# Substitutions in a nanobody against a Paenibacillus DUF4183 protein

Target, a DUF4183 domain-containing protein from Paenibacillus: MLPTAARYFYMPETDLDLTESAAVAVSQFTNDEGDAVADFSTLGPNSFSNLYINGIIQPGNSYSVNPSELYFPPQSTTIYAGTPIVLETVQLTANVTV

Starting nanobody: QVQLVESGGGLVQAGGSLRLSCAASGSIENIDSMGWYRQAPGKQRELVAAIYPGDYTTYADSVKGRFTISRDNAKNTVYLQMNSLKPGDTAVYYCNLTLKAGHRIDDYWGQGTQVTVSS

The site has two main parts. The nanobody's CDR3 loop pairs backbone to backbone along target Leu43 to Ser49, while CDR1, CDR2 and the framework cover target Ser64 to Pro74.

Numbering runs sequentially along each chain, and residues belong to the nanobody unless marked as the target's. All structures and outcomes here come from computation, not experiment. Each variant is built on and compared with the baseline, the best design so far.

## Asn96Asp and His103Ser

Problem: In CDR3, Asn96 grazes target Asn66 and Pro67, while His103 rests on target Phe48 and pairs backbones with target Ser49. Does Asn96Asp with His103Ser favour binding or disfavour it?

Solution: It favours predicted binding, and both substitutions enter the baseline. Ser103 keeps only the backbone bond, while Asp96 and Tyr37 settle against target Pro67. That packing may help, but neither substitution is tested alone.

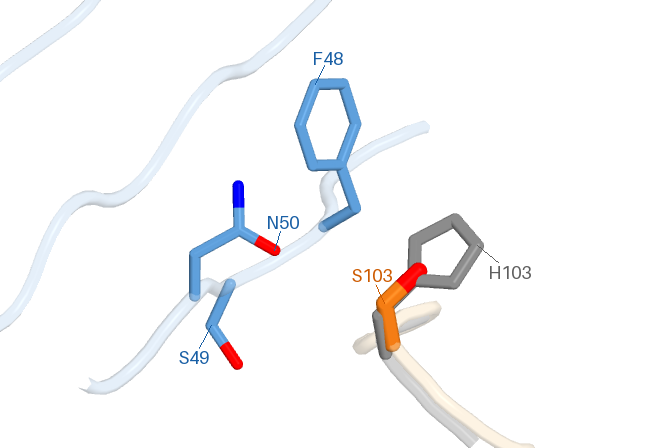
His103Ser beside target Phe48, Ser49 and Asn50, with the old side chain gray, the new orange and the target blue. Here and below, any dashes link polar atoms that lie close in one sampled model; the description keeps to bonds found in a majority of the models.

## Asp106Val

Problem: Asp106 in CDR3 hydrogen-bonds to the backbone of target Asn46. If the Asp106Val variant were made, would it lose grip on the target?

Solution: Yes, its predicted grip would loosen greatly. Valine finds no lasting contact, and Ile105 loses some packing. The missing hydrogen bond probably helps position the loop.

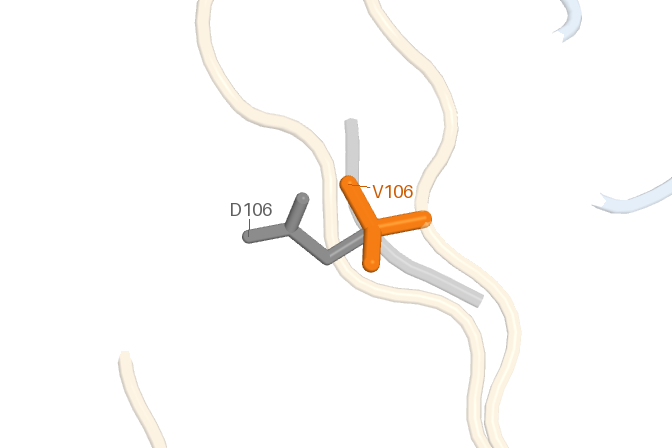
Asp106Val, with the old binder laid onto the new pose and no target residue close enough to draw.

## Asp96Ser

Problem: Asp96 lies against target Pro67. Characterise the binding outcome of Asp96Ser.

Solution: Impaired binding is predicted. Both position 96 and Tyr37 lose target Pro67, suggesting that serine is too short to support this patch.

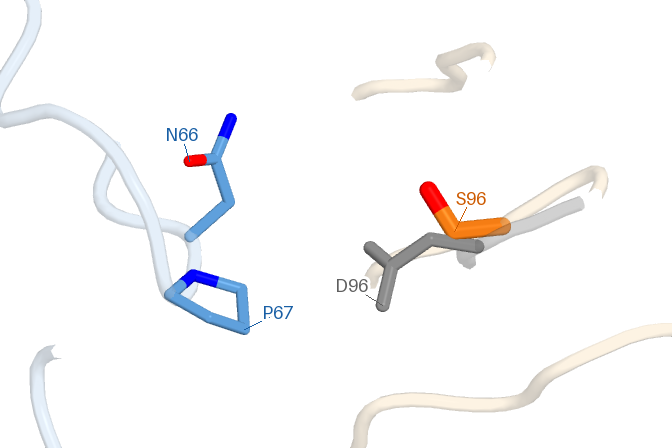
Asp96Ser beside target Asn66 and Pro67.

## Thr58Trp

Problem: Thr58 in CDR2 touches and hydrogen-bonds to target Glu69. Could you tell me whether Thr58Trp improves affinity?

Solution: No, predicted affinity drops sharply, and the nanobody cannot be placed reliably. Tryptophan removes the hydroxyl and is probably too bulky here.

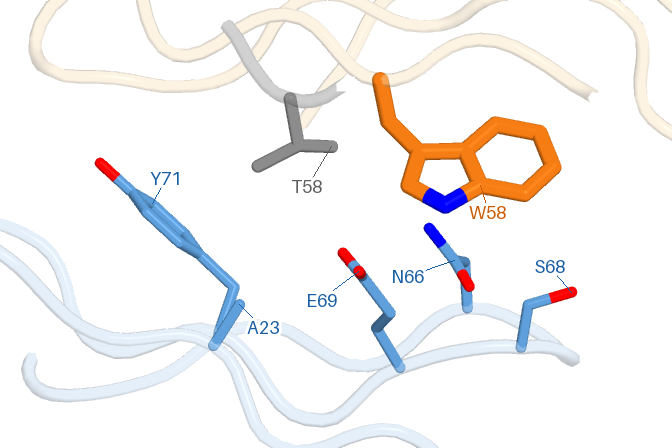
Thr58Trp near target Ser68, Glu69 and Tyr71.

## Lys100Asn and Arg104Ser

Problem: In CDR3, Lys100 hydrogen-bonds to the backbones of target Gly60 and Tyr63, while Arg104 skims target Asn46 to Phe48. Does Lys100Asn with Arg104Ser favour binding or disfavour it?

Solution: It strongly disfavours predicted binding, leaving no dependable pose. Asparagine may lack lysine's reach, though Arg104Ser could also contribute.

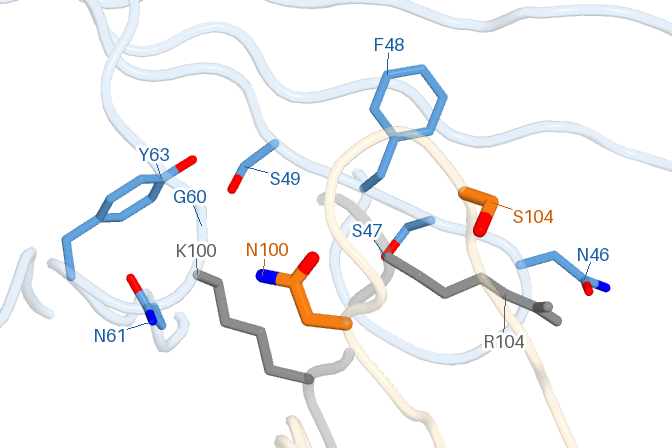
Lys100Asn and Arg104Ser near target Asn46, Phe48, Gly60 and Tyr63.

## Ser33Gly and Ser103Asp

Problem: Ser33 in CDR1 brushes target Asn66, and Ser103 pairs with target Ser49. Would a variant with Ser33Gly and Ser103Asp lose grip?

Solution: Yes, its modelled grip would loosen. Gly33 has no stable contact. Asp103 keeps the pairing and adds target Phe48, but Ile105 loses packing against target Leu43, Ser47 and Phe48, perhaps the greater cost.

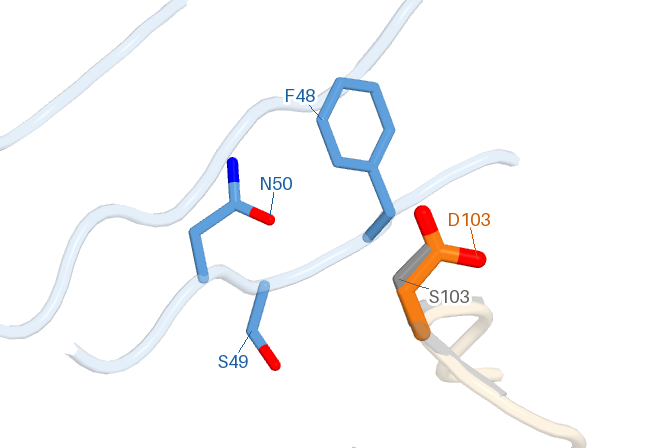
Ser103Asp beside target Phe48, Ser49 and Asn50.

## Thr98Ile

Problem: Thr98 in CDR3 only just reaches target Val65 and Asn66. Characterise the binding outcome of Thr98Ile.

Solution: Improved binding is predicted, and Ile98 joins the baseline. It packs against target Asn66. The larger, nonpolar side chain probably fills this space better, despite some packing lost elsewhere.

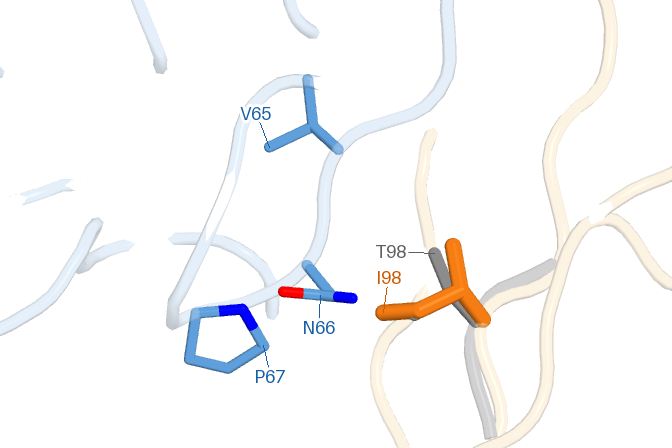
Thr98Ile beside target Val65, Asn66 and Pro67.

## Tyr52Pro and Asp96Glu

Problem: Tyr52 in CDR2 lies against target Ser64, Glu69 and Tyr71 and hydrogen-bonds to target Asn66 and Glu69. Asp96 now only grazes target Asn66 and Pro67. Could you tell me whether Tyr52Pro with Asp96Glu improves affinity?

Solution: No, computed affinity drops steeply. Glu96 reaches target Pro67, but Pro52 retains only target Tyr71, and framework Tyr37 loses its bond to target Asn66. Breaking this polar network is the likely cause.

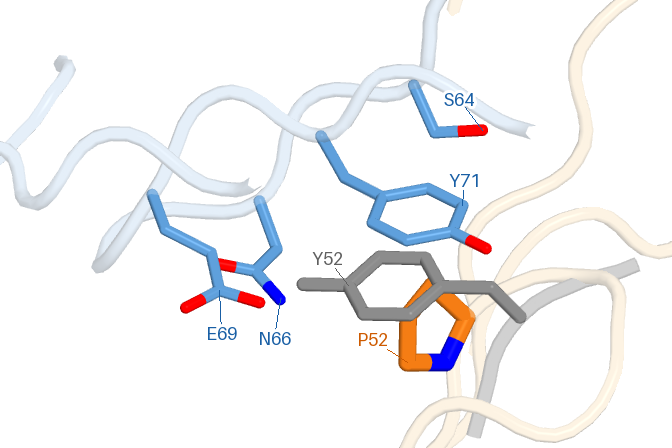
Tyr52Pro among target Ser64, Asn66, Glu69 and Tyr71.

## Ser103Tyr

Problem: Ser103 holds target Ser49 through its backbone. Does Ser103Tyr favour binding or disfavour it?

Solution: Neither, it seems from the prediction, so serine stays. Tyrosine keeps the bond and leans on target Phe48, suggesting that this extra packing is worth little.

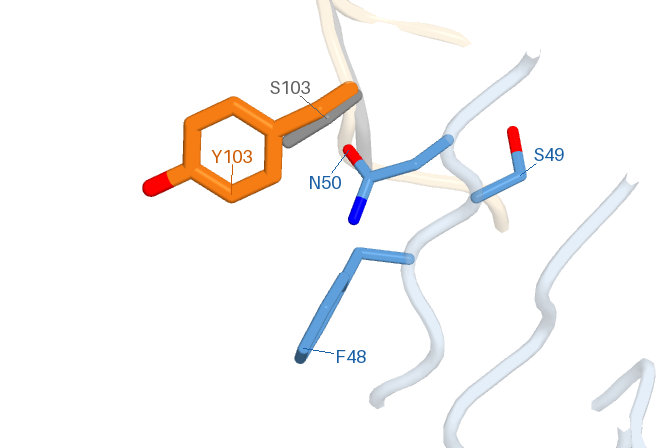
Ser103Tyr beside target Phe48, Ser49 and Asn50.

## Ile98Asn

Problem: Ile98 sits against target Asn66. If the Ile98Asn variant were made, would it lose grip?

Solution: Yes, its predicted grip would loosen greatly. Asn98 still touches target Asn66, but Asp106 loses its bond to target Asn46. Enclosing a polar amide without a new hydrogen bond to the target may be costly.

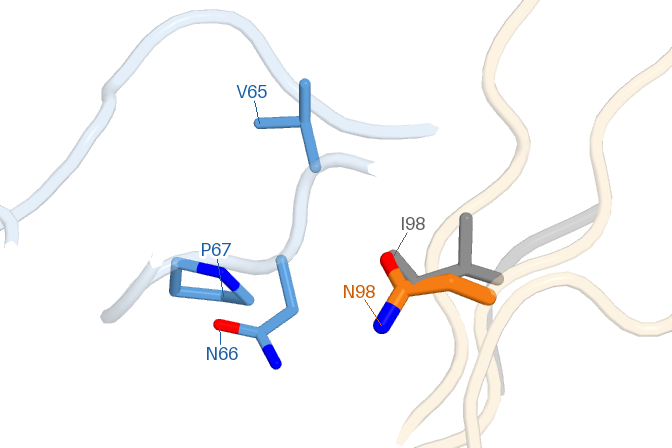
Ile98Asn beside target Val65, Asn66 and Pro67.

## Ala50Val and Tyr52Trp

Problem: Ala50 in CDR2 lightly touches target Asn66 and Glu69, the hydrogen-bond partners of Tyr52. Characterise the binding outcome of Ala50Val with Tyr52Trp.

Solution: Severely impaired binding is predicted, with no trustworthy placement. Two larger side chains may crowd the patch, and tryptophan lacks tyrosine's hydroxyl.

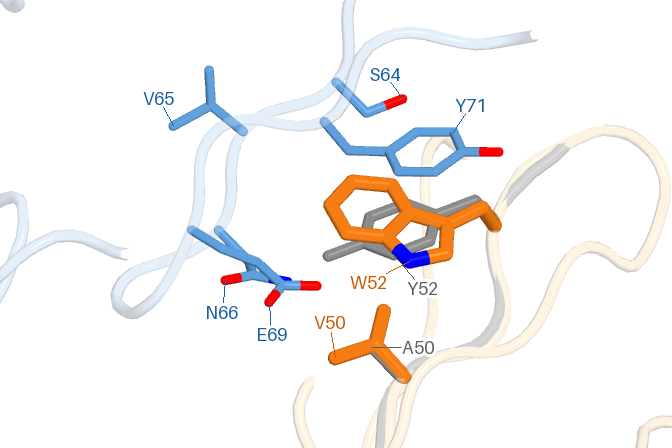
Tyr52Trp and Ala50Val, laid onto the earlier design's pose, near target Asn66, Glu69 and Tyr71.

## Tyr108Trp

Problem: Tyr108 in CDR3 has no persistent target contact. I'd be obliged if you could tell me whether Tyr108Trp improves affinity.

Solution: No, predicted affinity is about steady, and tyrosine stays. Tryptophan finds no partner either. Asp106 loses its bond to target Asn46, so that bond alone may not explain the Asp106Val result.

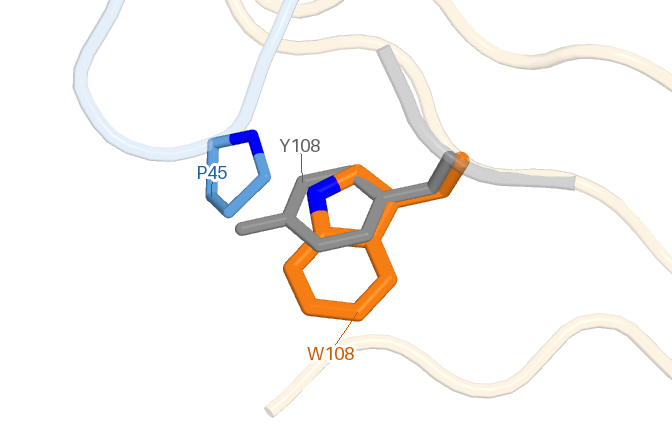
Tyr108Trp near target Pro45.

## Tyr52Glu and Asp107Phe

Problem: Tyr52 bonds to target Asn66 and Glu69, while Asp107 in CDR3 pairs backbones with target Leu43. Does Tyr52Glu with Asp107Phe favour binding or disfavour it?

Solution: It heavily disfavours modelled binding. Phe107 pairs with target Gly44 instead and reaches target Pro67. Glu52 still bonds to target Asn66 but brings negative charge close to target Glu69, probably causing repulsion.

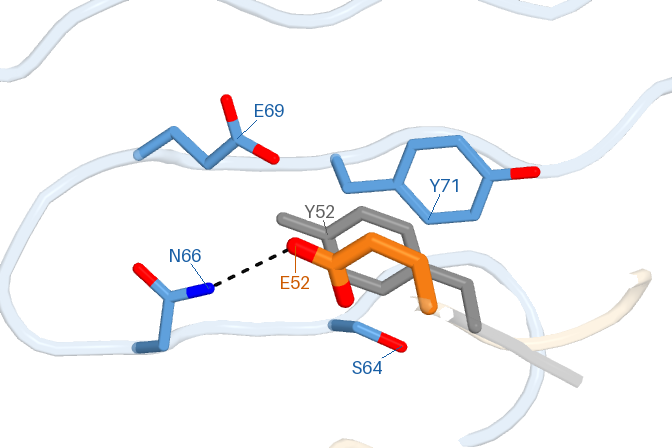
Tyr52Glu among target Ser64, Asn66, Glu69 and Tyr71.

## Tyr52Arg and Lys100Leu

Problem: Tyr52 engages target Asn66 and Glu69, and Lys100 bonds to target Gly60 and Tyr63. Would a variant with Tyr52Arg and Lys100Leu lose grip?

Solution: Yes, its computed grip would be far looser. Arg52 forms a salt bridge with target Glu69, and Leu100 touches target Ser64. These apparently cannot replace the hydrogen bonds of tyrosine and lysine.

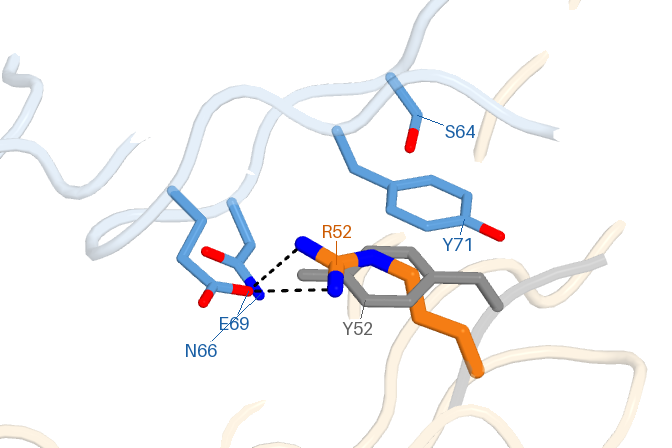
Tyr52Arg among target Ser64, Asn66, Glu69 and Tyr71.

## Tyr56Val and Lys100Ser

Problem: Tyr56 in CDR2 covers target Tyr71 and Pro74, while Lys100 reaches target Gly60 and Tyr63. Characterise the binding outcome of Tyr56Val with Lys100Ser.

Solution: Impaired binding is expected. Val56 keeps only target Tyr71, and Ser100 holds nothing steadily. Either shortened side chain could be responsible.

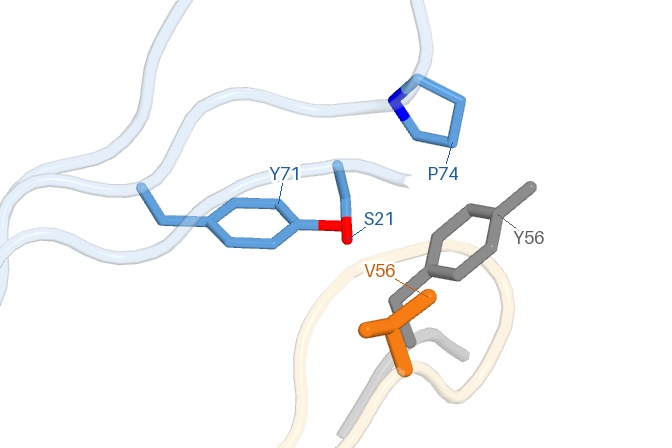
Tyr56Val near target Ser21, Tyr71 and Pro74.

## Asp32Leu and Arg104Gln

Problem: Asp32 in CDR1 hydrogen-bonds to target Ser64, and Arg104 skims target Ser47 and Phe48. Could you tell me whether Asp32Leu with Arg104Gln improves affinity?

Solution: No, predicted affinity drops sharply. Both new residues make only glancing contact. The bond to target Ser64 disappears and Lys100 releases target Tyr63, losses that plausibly explain the drop.

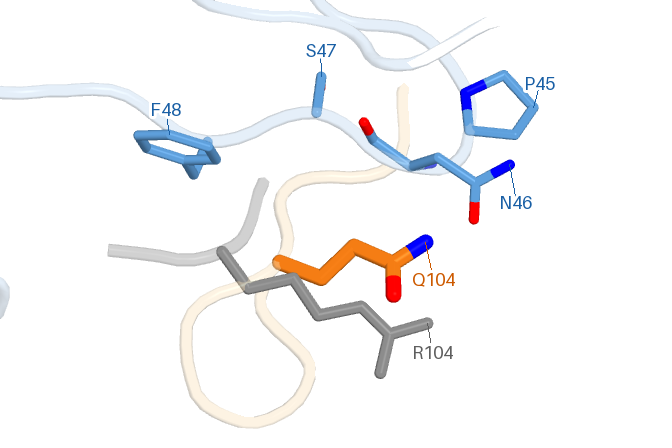
Arg104Gln beside target Pro45, Asn46, Ser47 and Phe48.

## Tyr52Leu and Ile98Asn

Problem: Tyr52 and Ile98 both meet target Asn66. Does Tyr52Leu with Ile98Asn favour binding or disfavour it?

Solution: It strongly disfavours predicted binding. Asn98 keeps that contact, while Leu52 touches only target Tyr71. Ile98Asn is already very costly alone, so leucine's share is uncertain.

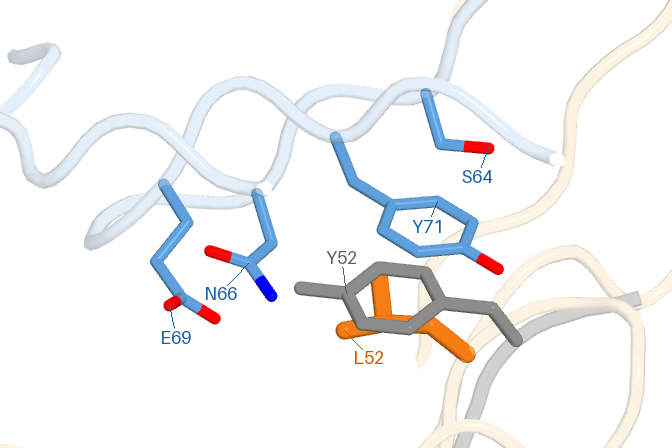
Tyr52Leu among target Ser64, Asn66, Glu69 and Tyr71.

## Tyr56Arg and Asp107His

Problem: Tyr56 covers target Tyr71 and Pro74, and Asp107 touches and pairs with target Leu43. Would a variant with Tyr56Arg and Asp107His lose grip?

Solution: No, its predicted grip would tighten, and both enter the baseline. Arg56 keeps target Pro74. His107 preserves the old contacts and adds target Pro67, while Lys100 gains packing against target Gly60. The added packing may help, as may a more positive binder facing an acidic target, but neither substitution can claim sole credit.

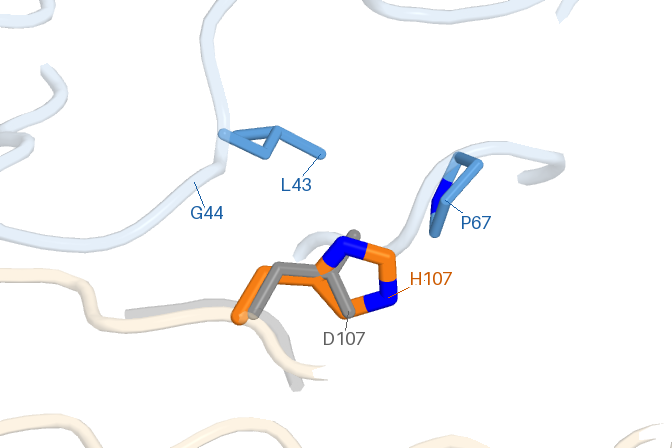
Asp107His beside target Leu43, Gly44 and Pro67.

## Tyr52Arg and Ser103Asn

Problem: Tyr52 bonds to target Asn66 and Glu69, and Ser103 pairs with target Ser49. Characterise the binding outcome of Tyr52Arg with Ser103Asn.

Solution: Greatly impaired binding is predicted. Asn103 adds hydrogen bonds to target Ser49 and Asn50, and Arg52 forms a salt bridge with target Glu69. However, neither Arg52 nor Tyr37 bonds to target Asn66, which probably outweighs those gains.

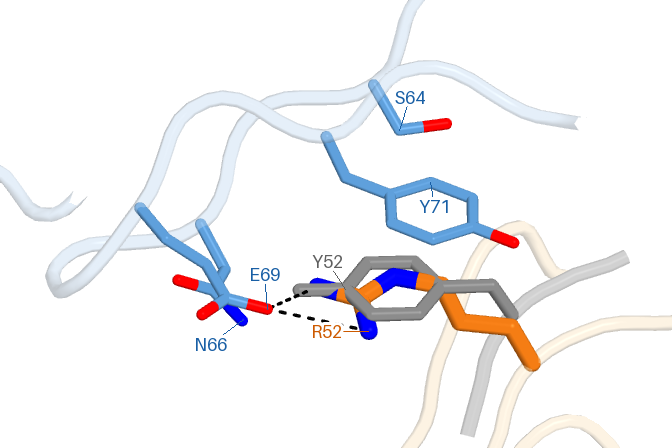
Tyr52Arg among target Ser64, Asn66, Glu69 and Tyr71.

## What this target wants

The best design carries Tyr56Arg, Asn96Asp, Thr98Ile, His103Ser and Asp107His. It has a confidently modelled interface and is predicted to bind far better than the start.

Its sequence: QVQLVESGGGLVQAGGSLRLSCAASGSIENIDSMGWYRQAPGKQRELVAAIYPGDRTTYADSVKGRFTISRDNAKNTVYLQMNSLKPGDTAVYYCDLILKAGSRIDHYWGQGTQVTVSS

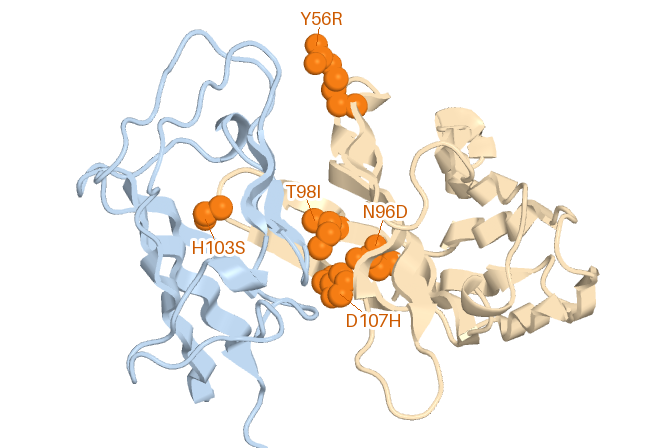
The final complex, target pale blue and binder pale orange, with side chains that differ from the start as orange spheres.

Around target Asn66 and Glu69, the predictions favour a hydrogen-bond network of Tyr37, Tyr52 and Thr58, with nonpolar Ile98 alongside. Every variant replacing Tyr52 fares far worse, although each includes a second substitution. The favoured designs also keep Asp32 on target Ser64 and the long Lys100 reaching target Gly60 and Tyr63.

Along target Leu43 to Ser49, they favour backbone pairing through positions 103, 105 and 107, with Ile105 supplying packing and aspartate retained at 106. Position 103 accepts serine or tyrosine, and 108 tyrosine or tryptophan. Arg56 and His107 are supported as a pair.

The predictions argue against great bulk at 58, a polar amide at 98, serine at 96 and valine at 106, and probably against shortening Lys100 or placing an acid beside target Glu69. In these models, extra contacts elsewhere do not make up for a disturbed network around target Asn66.